# Designing a minibinder against an AraC family regulator

The site on this AraC family transcriptional regulator from Bacteroidota poses a problem of mixed chemistry. Tyrosine and histidine rings lie among arginines and acidic side chains, so a binder must cover the rings while finding partners for charges of both signs.

The target sequence: MMVSDTTVQQAAKYILENLDRRGLSVHEVARAVYISERQFYRHLKKTTGMTPYLFIQKIRLQEAKHLADEKAVDSIEELARSVGYTRADHFVHLFSRKFGRHPQDILDS

The starting design, an 80-residue helical minibinder: GLVEAVRRFLDAVIESFREILKAIPDPFDRDKAAHALKDINNRVGKLVEAIIKATDDPETKRRLKEALNEFNRRFSDLMQ

In silico complex, binder last:
Amino acid sequence: MMVSDTTVQQAAKYILENLDRRGLSVHEVARAVYISERQFYRHLKKTTGMTPYLFIQKIRLQEAKHLADEKAVDSIEELARSVGYTRADHFVHLFSRKFGRHPQDILDS
Amino acid sequence: GLVEAVRRFLDAVIESFREILKAIPDPFDRDKAAHALKDINNRVGKLVEAIIKATDDPETKRRLKEALNEFNRRFSDLMQ
Repeated sequence: MMVSDTTVQQAAKYILENLDRRGLSVHEVARAVYISERQFYRHLKKTTGMTPYLFIQKIRLQEAKHLADEKAVDSIEELARSVGYTRADHFVHLFSRKFGRHPQDILDS
Repeated sequence: GLVEAVRRFLDAVIESFREILKAIPDPFDRDKAAHALKDINNRVGKLVEAIIKATDDPETKRRLKEALNEFNRRFSDLMQ
């Protein structure tokens, strides 16, 4: 079954609108774009090279970078929660690995 | 001591995750398992954070934080 190029854009939109939900799942994203989880996996892997797990992580971290650049939050714990991470230490590791900078350094800049 | 016990525990967790993922041949099913492992990883991390909070000795606390940082790195490597 063919899946359109707009499906990835719609999935990203859904994820961005639900970033702070601990229960955000691949099932919910796939339902929101009217395809099965397996079709979503296949299409996302083909079009972006990413699994759904990594795609969601990318979007969370990109929004965290945006919020940090804008100084929209006061602390790393608030930053992590805003984008769906319950552990600040895990979030800091992922953020630093992706952007090469500690999120506190951005908040303090 | 405490730091060594925590390191051994975290090592065992990482190796268990590796074996679970290795045992799942279908990449779609493996990705679904990765989401479940993330939930377990969160619980393990919170346990170590509680141990750190309950630890008064600054050097012991520092070494536990290092062990947790290494655990985070090893988990993210598995998820790649």

Nothing here is measured in a lab: structures and outcomes alike come from a prediction model. Each round mutates the incumbent, the best binder so far, and is compared with it.

## Round 1

The binder takes arginine in place of Lys32, aspartate in place of Lys46, leucine in place of Arg73 and glutamate in place of Ser76. It scores below the incumbent. Glu76 trades hydrogen bonds to the target's His93 and Arg97 for others to Tyr53, Gln57 and His90, while Asp46 leaves target Thr86 and pairs with Arg22 and Arg87. Positions 32 and 73 keep their partners. The contacts reveal no single culprit.

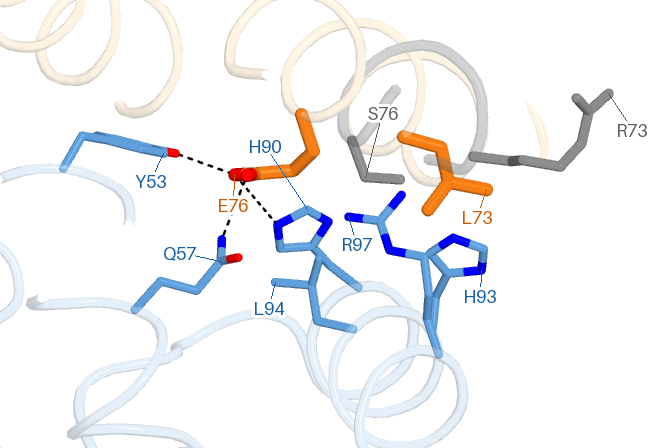
Glutamate in place of Ser76 and leucine in place of Arg73 near target Tyr53, His90, His93 and Arg97, with old side chains gray, new ones orange and target residues blue. Here and below, any dashes link polar atoms that lie close in one sampled model; the text goes by what most predictions agree on, which may be fewer bonds.

## Round 2

Aspartate in place of Ser76, alone, scores level with the incumbent, which stays. On helix 3, Asp76 keeps the hydrogen bond to target His93 and swaps Arg97 for His90, perhaps an even exchange.

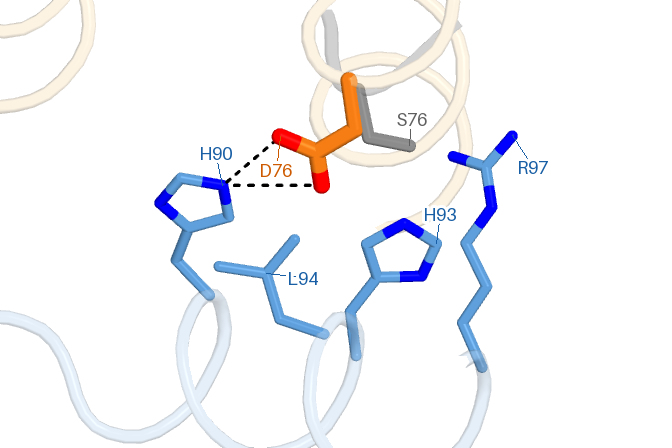
Aspartate in place of Ser76, beside target His90, His93, Leu94 and Arg97.

## Round 3

With histidine in place of Asn72, the predicted effect is strongly negative. Asn72 hydrogen-bonds to the target's Arg87 and Asp89 and rests against His90 and His93. Its compact amide both donates and accepts hydrogen bonds; a bulkier ring probably cannot match that geometry, and the model finds no reliable placement for the variant.

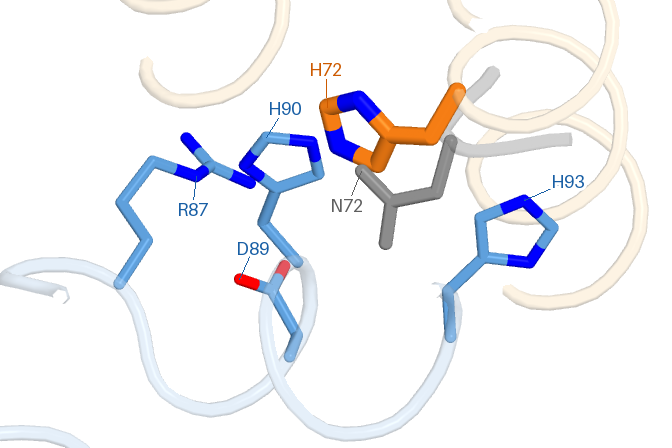
Histidine in place of Asn72, among target Arg87, Asp89, His90 and His93.

## Round 4

Phenylalanine in place of Gln80 makes the binder far less likely to bind, by the model. This terminal glutamine only grazes target Leu54 and Arg97, yet the variant's docking becomes uncertain. Such faint contacts do not explain the drop.

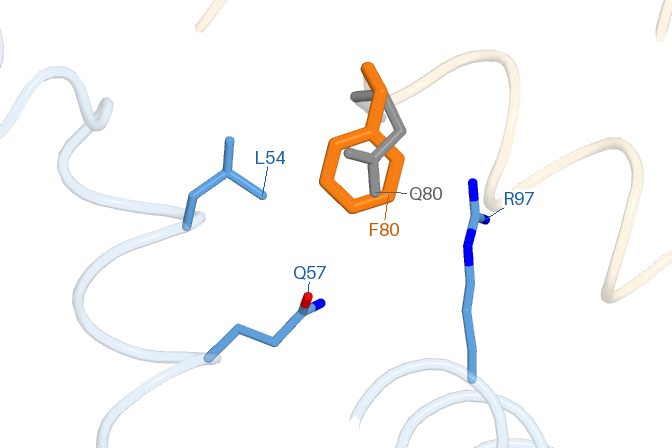
Phenylalanine in place of Gln80, near target Leu54, Gln57 and Arg97.

## Round 5

Glutamine in place of Lys38 is predicted to strengthen binding. On helix 2, the lysine lies against target Tyr53 but brings its positive charge close to Arg60. Neutral glutamine keeps the packing and adds a hydrogen bond to Tyr53, so both that bond and relief from repulsion plausibly help. This variant becomes the incumbent.

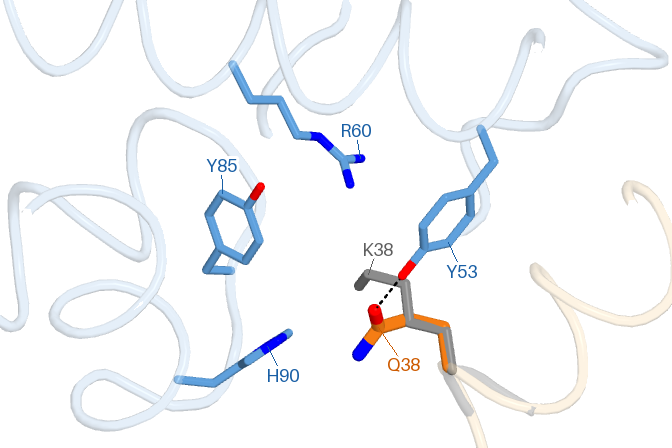
Glutamine in place of Lys38, with target Tyr53, Arg60, Tyr85 and His90.

## Round 6

Asparagine in place of Glu49 leaves predicted binding about unchanged. An awkward approach between like charges becomes a hydrogen bond to target Asp89, but the binder's Lys46 stops packing against target Thr86, which may offset the gain. The mutation is not kept.

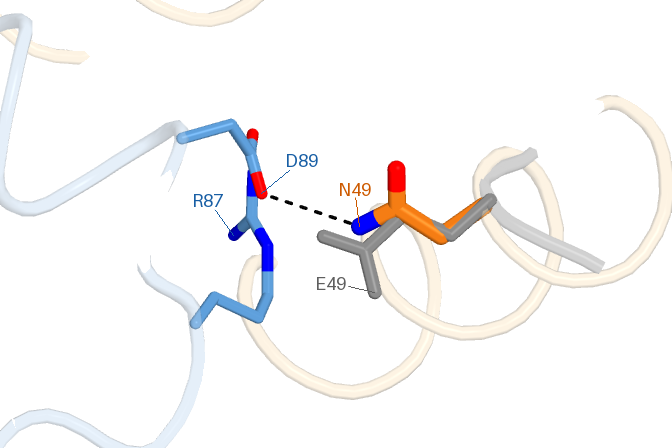
Asparagine in place of Glu49, beside target Arg87 and Asp89.

## Round 7

Aspartate in place of Lys46, now alone, scores far below the incumbent. Lysine reaches the target's loop, hydrogen-bonding to the Thr86 backbone and lying along Arg87. Aspartate hardly meets Arg87 here, and binder Gln38 loses its packing on target Tyr53. Length may matter more than opposite charge, since round 1 also falls short even with Asp46 forming salt bridges.

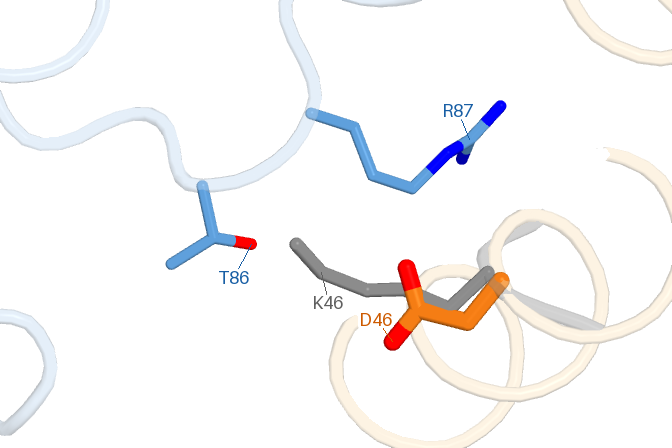
Aspartate in place of Lys46, next to target Thr86 and Arg87.

## Round 8

This round puts methionine in place of Asp26, tyrosine in place of both Asn42 and Leu68, and histidine in place of Gln80. The predicted effect is sharply negative, and no dependable complex emerges. Methionine cannot keep Asp26's salt bridge to target Arg38, and the tyrosines may crowd target Arg87 and Asp89, but these effects cannot be separated.

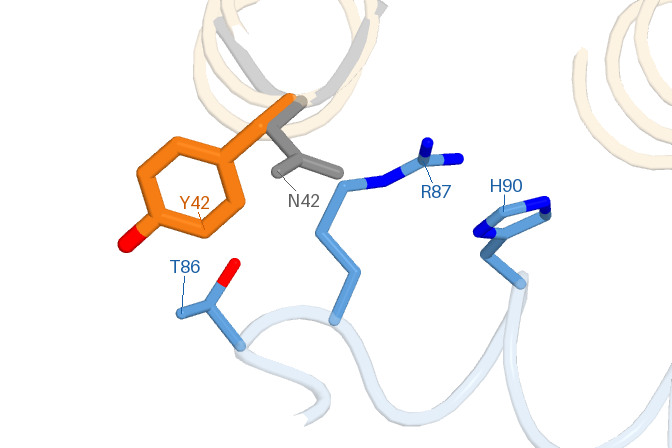
Tyrosine in place of Asn42, laid onto the earlier design's pose near target Thr86, Arg87 and His90.

## Round 9

Glutamine in place of Asp26 comes with phenylalanine in place of each of His35, Gln38 and Gln80. Binding is predicted to weaken greatly, with the binder's position unresolved. The mutations remove the charge facing target Arg38 and the amide bonded to Tyr53, although Phe80 is already damaging alone.

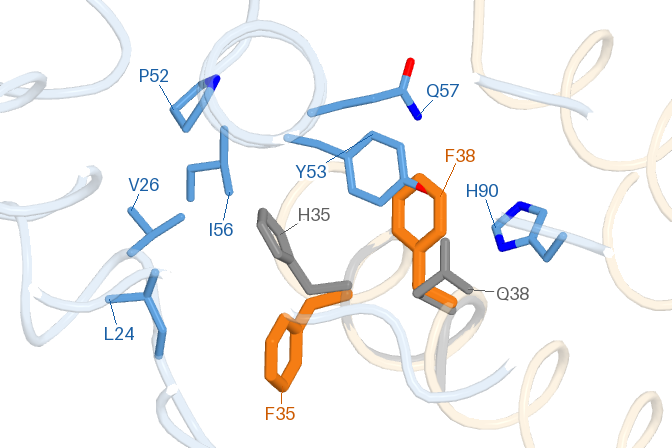
Phenylalanine in place of His35 and Gln38, laid onto the earlier design's pose around target Val26, Pro52 and Tyr53.

## Round 10

The mutations are glutamate in place of both Phe28 and Gln80, tyrosine in place of Asn41, and aspartate in place of Arg73. Together they score far below the incumbent, despite new salt bridges to the target's Arg38 and Arg97. Phe28 covers target Glu37, Arg38 and Tyr41; Glu28 abandons that tyrosine and sets a negative charge beside Glu37. Losing the aromatic cover is a plausible cause, though not an isolated one.

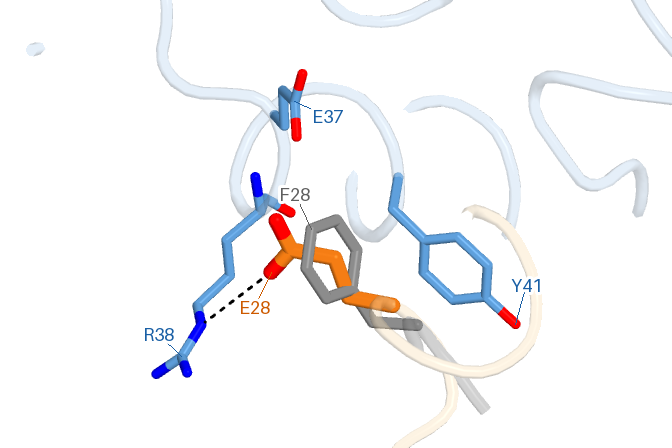
Glutamate in place of Phe28, facing target Glu37, Arg38 and Tyr41.

## Round 11

Here the binder has serine in place of Asn41, aspartate in place of Asn42, asparagine in place of Glu49 and alanine in place of Glu66. It scores above the incumbent and replaces it, carrying all four forward.

Asp42 turns a glancing contact into a salt bridge with target Arg87, while Ser41 gives up a backbone hydrogen bond to that arginine. Asn49 again bonds to target Asp89, and position 66 has no lasting target contact before or after. Better charge matching is a reasonable inference, but Asn49 alone makes little difference and Asp42 is never tested alone.

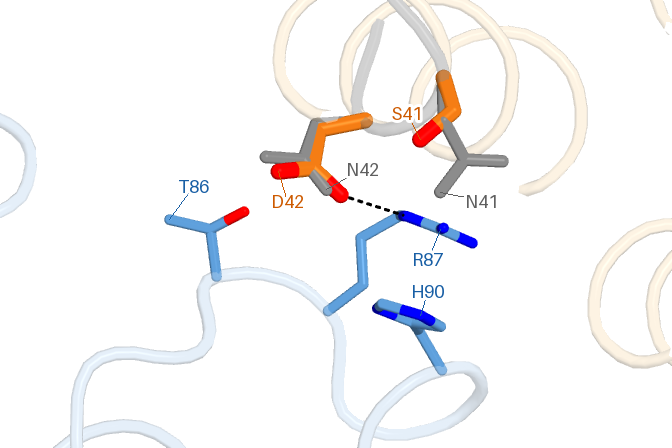
Aspartate in place of Asn42 and serine in place of Asn41, near target Thr86, Arg87 and His90.

## Round 12

With glutamate in place of Phe28, histidine in place of Asp31, tyrosine in place of Ser76 and valine in place of Met79, the design is much less likely to bind, by the model. No trustworthy pose remains. Phe28 and Asp31 both pack against target Tyr41, and Asp31 and Met79 both contact Tyr53, so the support for both rings may suffer at once.

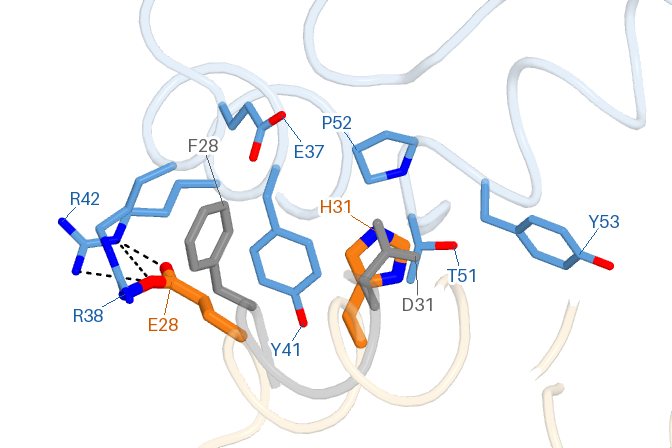
Histidine in place of Asp31 and glutamate in place of Phe28, around target Glu37, Arg38, Tyr41, Thr51 and Tyr53.

## Round 13

Next come serine in place of Asp26, leucine in place of Ser41, glutamate in place of Asp42 and aspartate in place of Ser76. The predicted effect is negative. Glu42 preserves the bridge to target Arg87 and Leu41 reaches His90, but Ser26 loses the bridge to Arg38. Asp76, tolerated earlier, now touches target Leu94 without hydrogen bonding. The lost polar links may outweigh the added packing.

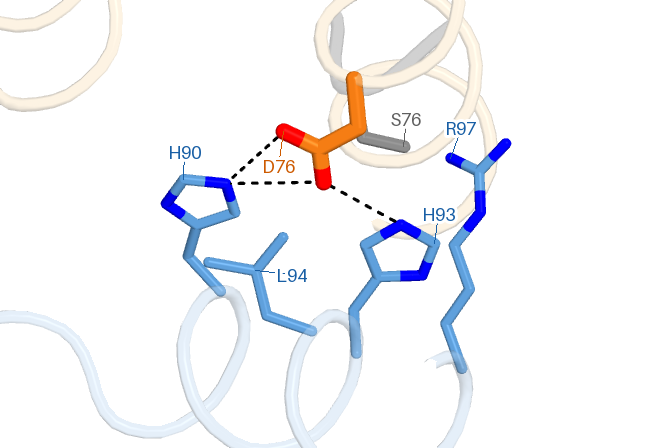
Aspartate in place of Ser76, with target His90, His93, Leu94 and Arg97.

## Round 14

Lysine in place of Phe28, isoleucine in place of His35, and glutamate in place of both Ser41 and Met79 are predicted to weaken binding severely. The model cannot settle on an arrangement. Lys28 could repel target Arg38, and the original packing on Tyr41, Val26 and Tyr53 is altered too, so blame cannot be assigned.

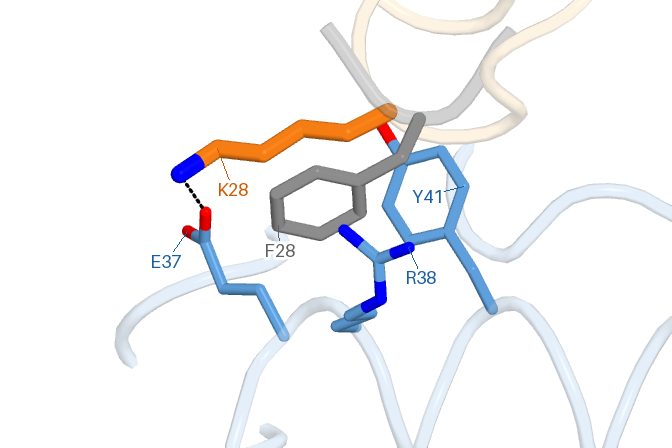
Lysine in place of Phe28, beside target Glu37, Arg38 and Tyr41.

## Round 15

This variant carries tyrosine in place of Asp31, tryptophan in place of both Arg73 and Asp77, and glutamate in place of Ser76. It scores far below the incumbent. Tyr31 packs broadly but loses the hydrogen bond to target Thr51, and Trp77 forfeits the salt bridge to Arg97. The binder's Ala34, His35 and Gln38 also lose contacts around target Tyr53 and Val26, suggesting that added bulk unseats helix 2.

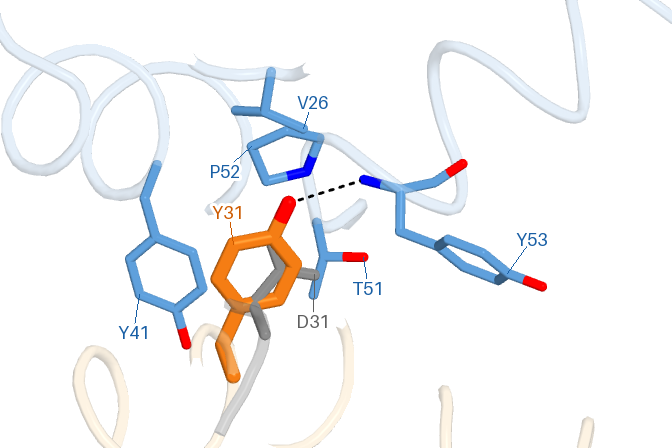
Tyrosine in place of Asp31, among target Val26, Tyr41, Thr51, Pro52 and Tyr53.

## Round 16

For glutamine in place of Arg73, the predicted effect is about neutral, and the incumbent stays. Both side chains lie against target His93, so this contact seems not to need a charge.

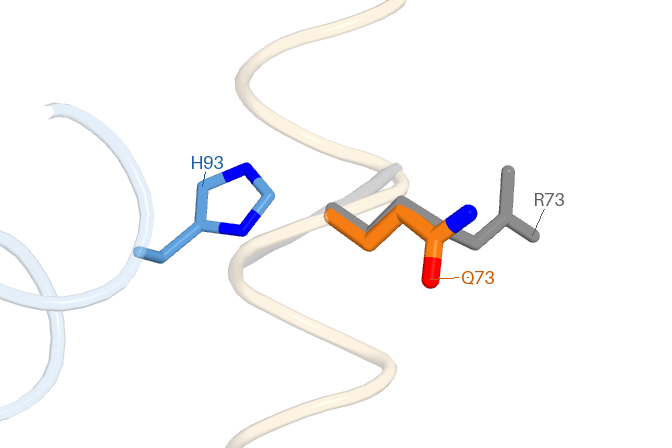
Glutamine in place of Arg73, against target His93.

## Round 17

The binder receives valine in place of Asp31, glutamine in place of Asn72, tryptophan in place of Phe75 and tyrosine in place of Asp77. By the model, it is far less likely to bind, and its placement is unreliable. The side chains bonded to target Thr51, Asp89 and Arg97 all change together, so this does not show whether Gln72 alone would be tolerated.

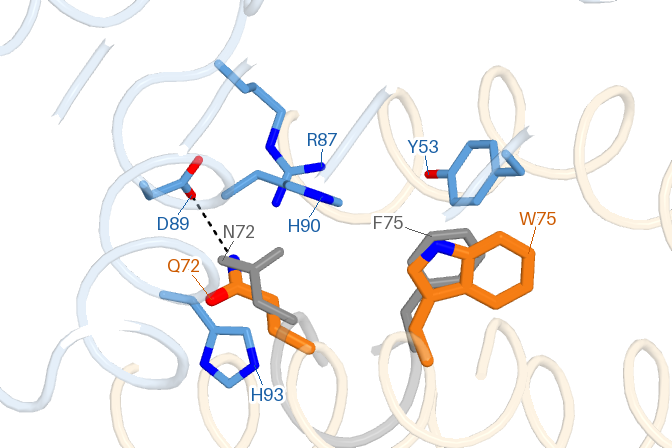
Glutamine in place of Asn72 and tryptophan in place of Phe75, near target Tyr53, Arg87, Asp89, His90 and His93.

## Round 18

Glutamate in place of Asp31 is predicted to weaken binding. It keeps the hydrogen bonds to target Thr51 and the Tyr53 backbone, but binder Ala34 comes off Tyr53 and His35 comes off Val26. As with tyrosine here, the larger side chain may prop the helix away from the target.

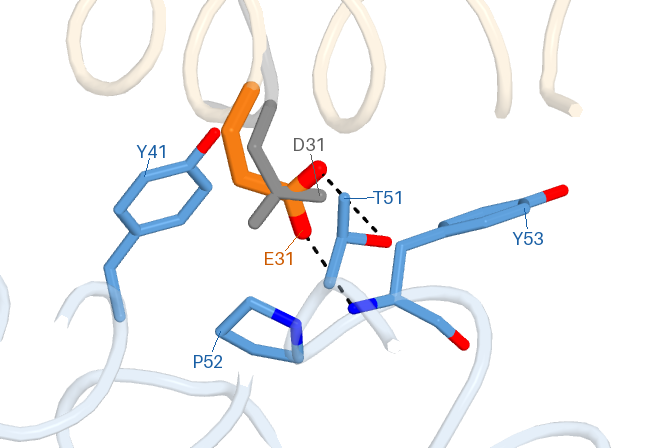
Glutamate in place of Asp31, with target Tyr41, Thr51, Pro52 and Tyr53.

## Round 19

With tyrosine in place of both Asp42 and Phe75, methionine in place of Lys46 and lysine in place of Met79, the predicted effect is heavily negative. No convincing complex forms in the model. The salt bridge to target Arg87 is removed and a charge replaces the methionine against Tyr53; either could contribute.

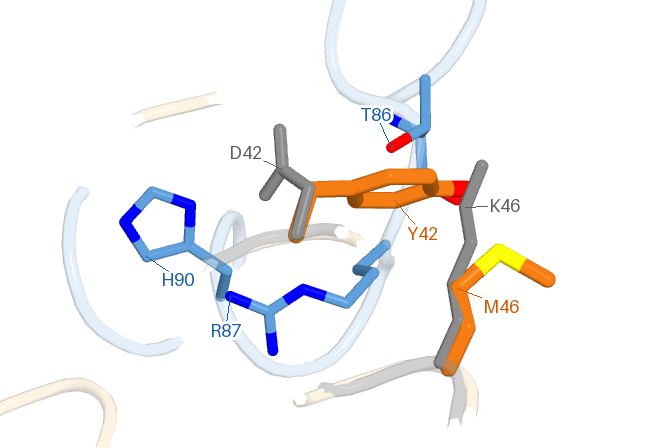
Tyrosine in place of Asp42 and methionine in place of Lys46, laid onto the earlier design's pose near target Thr86, Arg87 and His90.

## What this target wants

The best design comes from round 11 and carries Gln38, Ser41, Asp42, Asn49 and Ala66. It scores far above the start, with a confidently predicted interface.

Its sequence: GLVEAVRRFLDAVIESFREILKAIPDPFDRDKAAHALQDISDRVGKLVNAIIKATDDPETKRRLKAALNEFNRRFSDLMQ

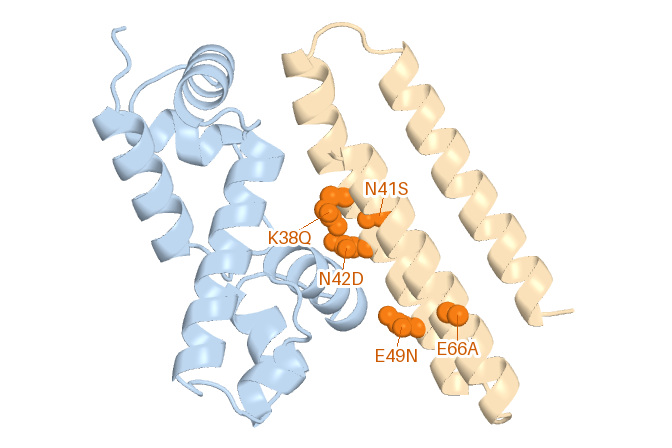
The final complex, with the target pale blue, the binder pale orange and side chains that differ from the start as orange spheres.

The predictions favor a short acid at binder position 31 for target Thr51 and the Tyr53 backbone, a neutral amide at 38 for the Tyr53 side chain, lysine at 46 along Arg87, and asparagine at 72 between Arg87 and Asp89. Single mutations support these choices.

With less direct evidence, they favor the binder's Phe28 over target Tyr41, His35 and Met79 against Tyr53, and acids at binder positions 26, 42 and 77 facing the target's Arg38, Arg87 and Arg97. Binder position 73 tolerates glutamine, and 76 can accept aspartate in some settings.

They disfavor a positive charge near target Arg60, extra bulk at binder positions 31 and 72, aspartate at 46 and phenylalanine at 80. New salt bridges offer no guarantee of better predicted binding when existing packing is lost.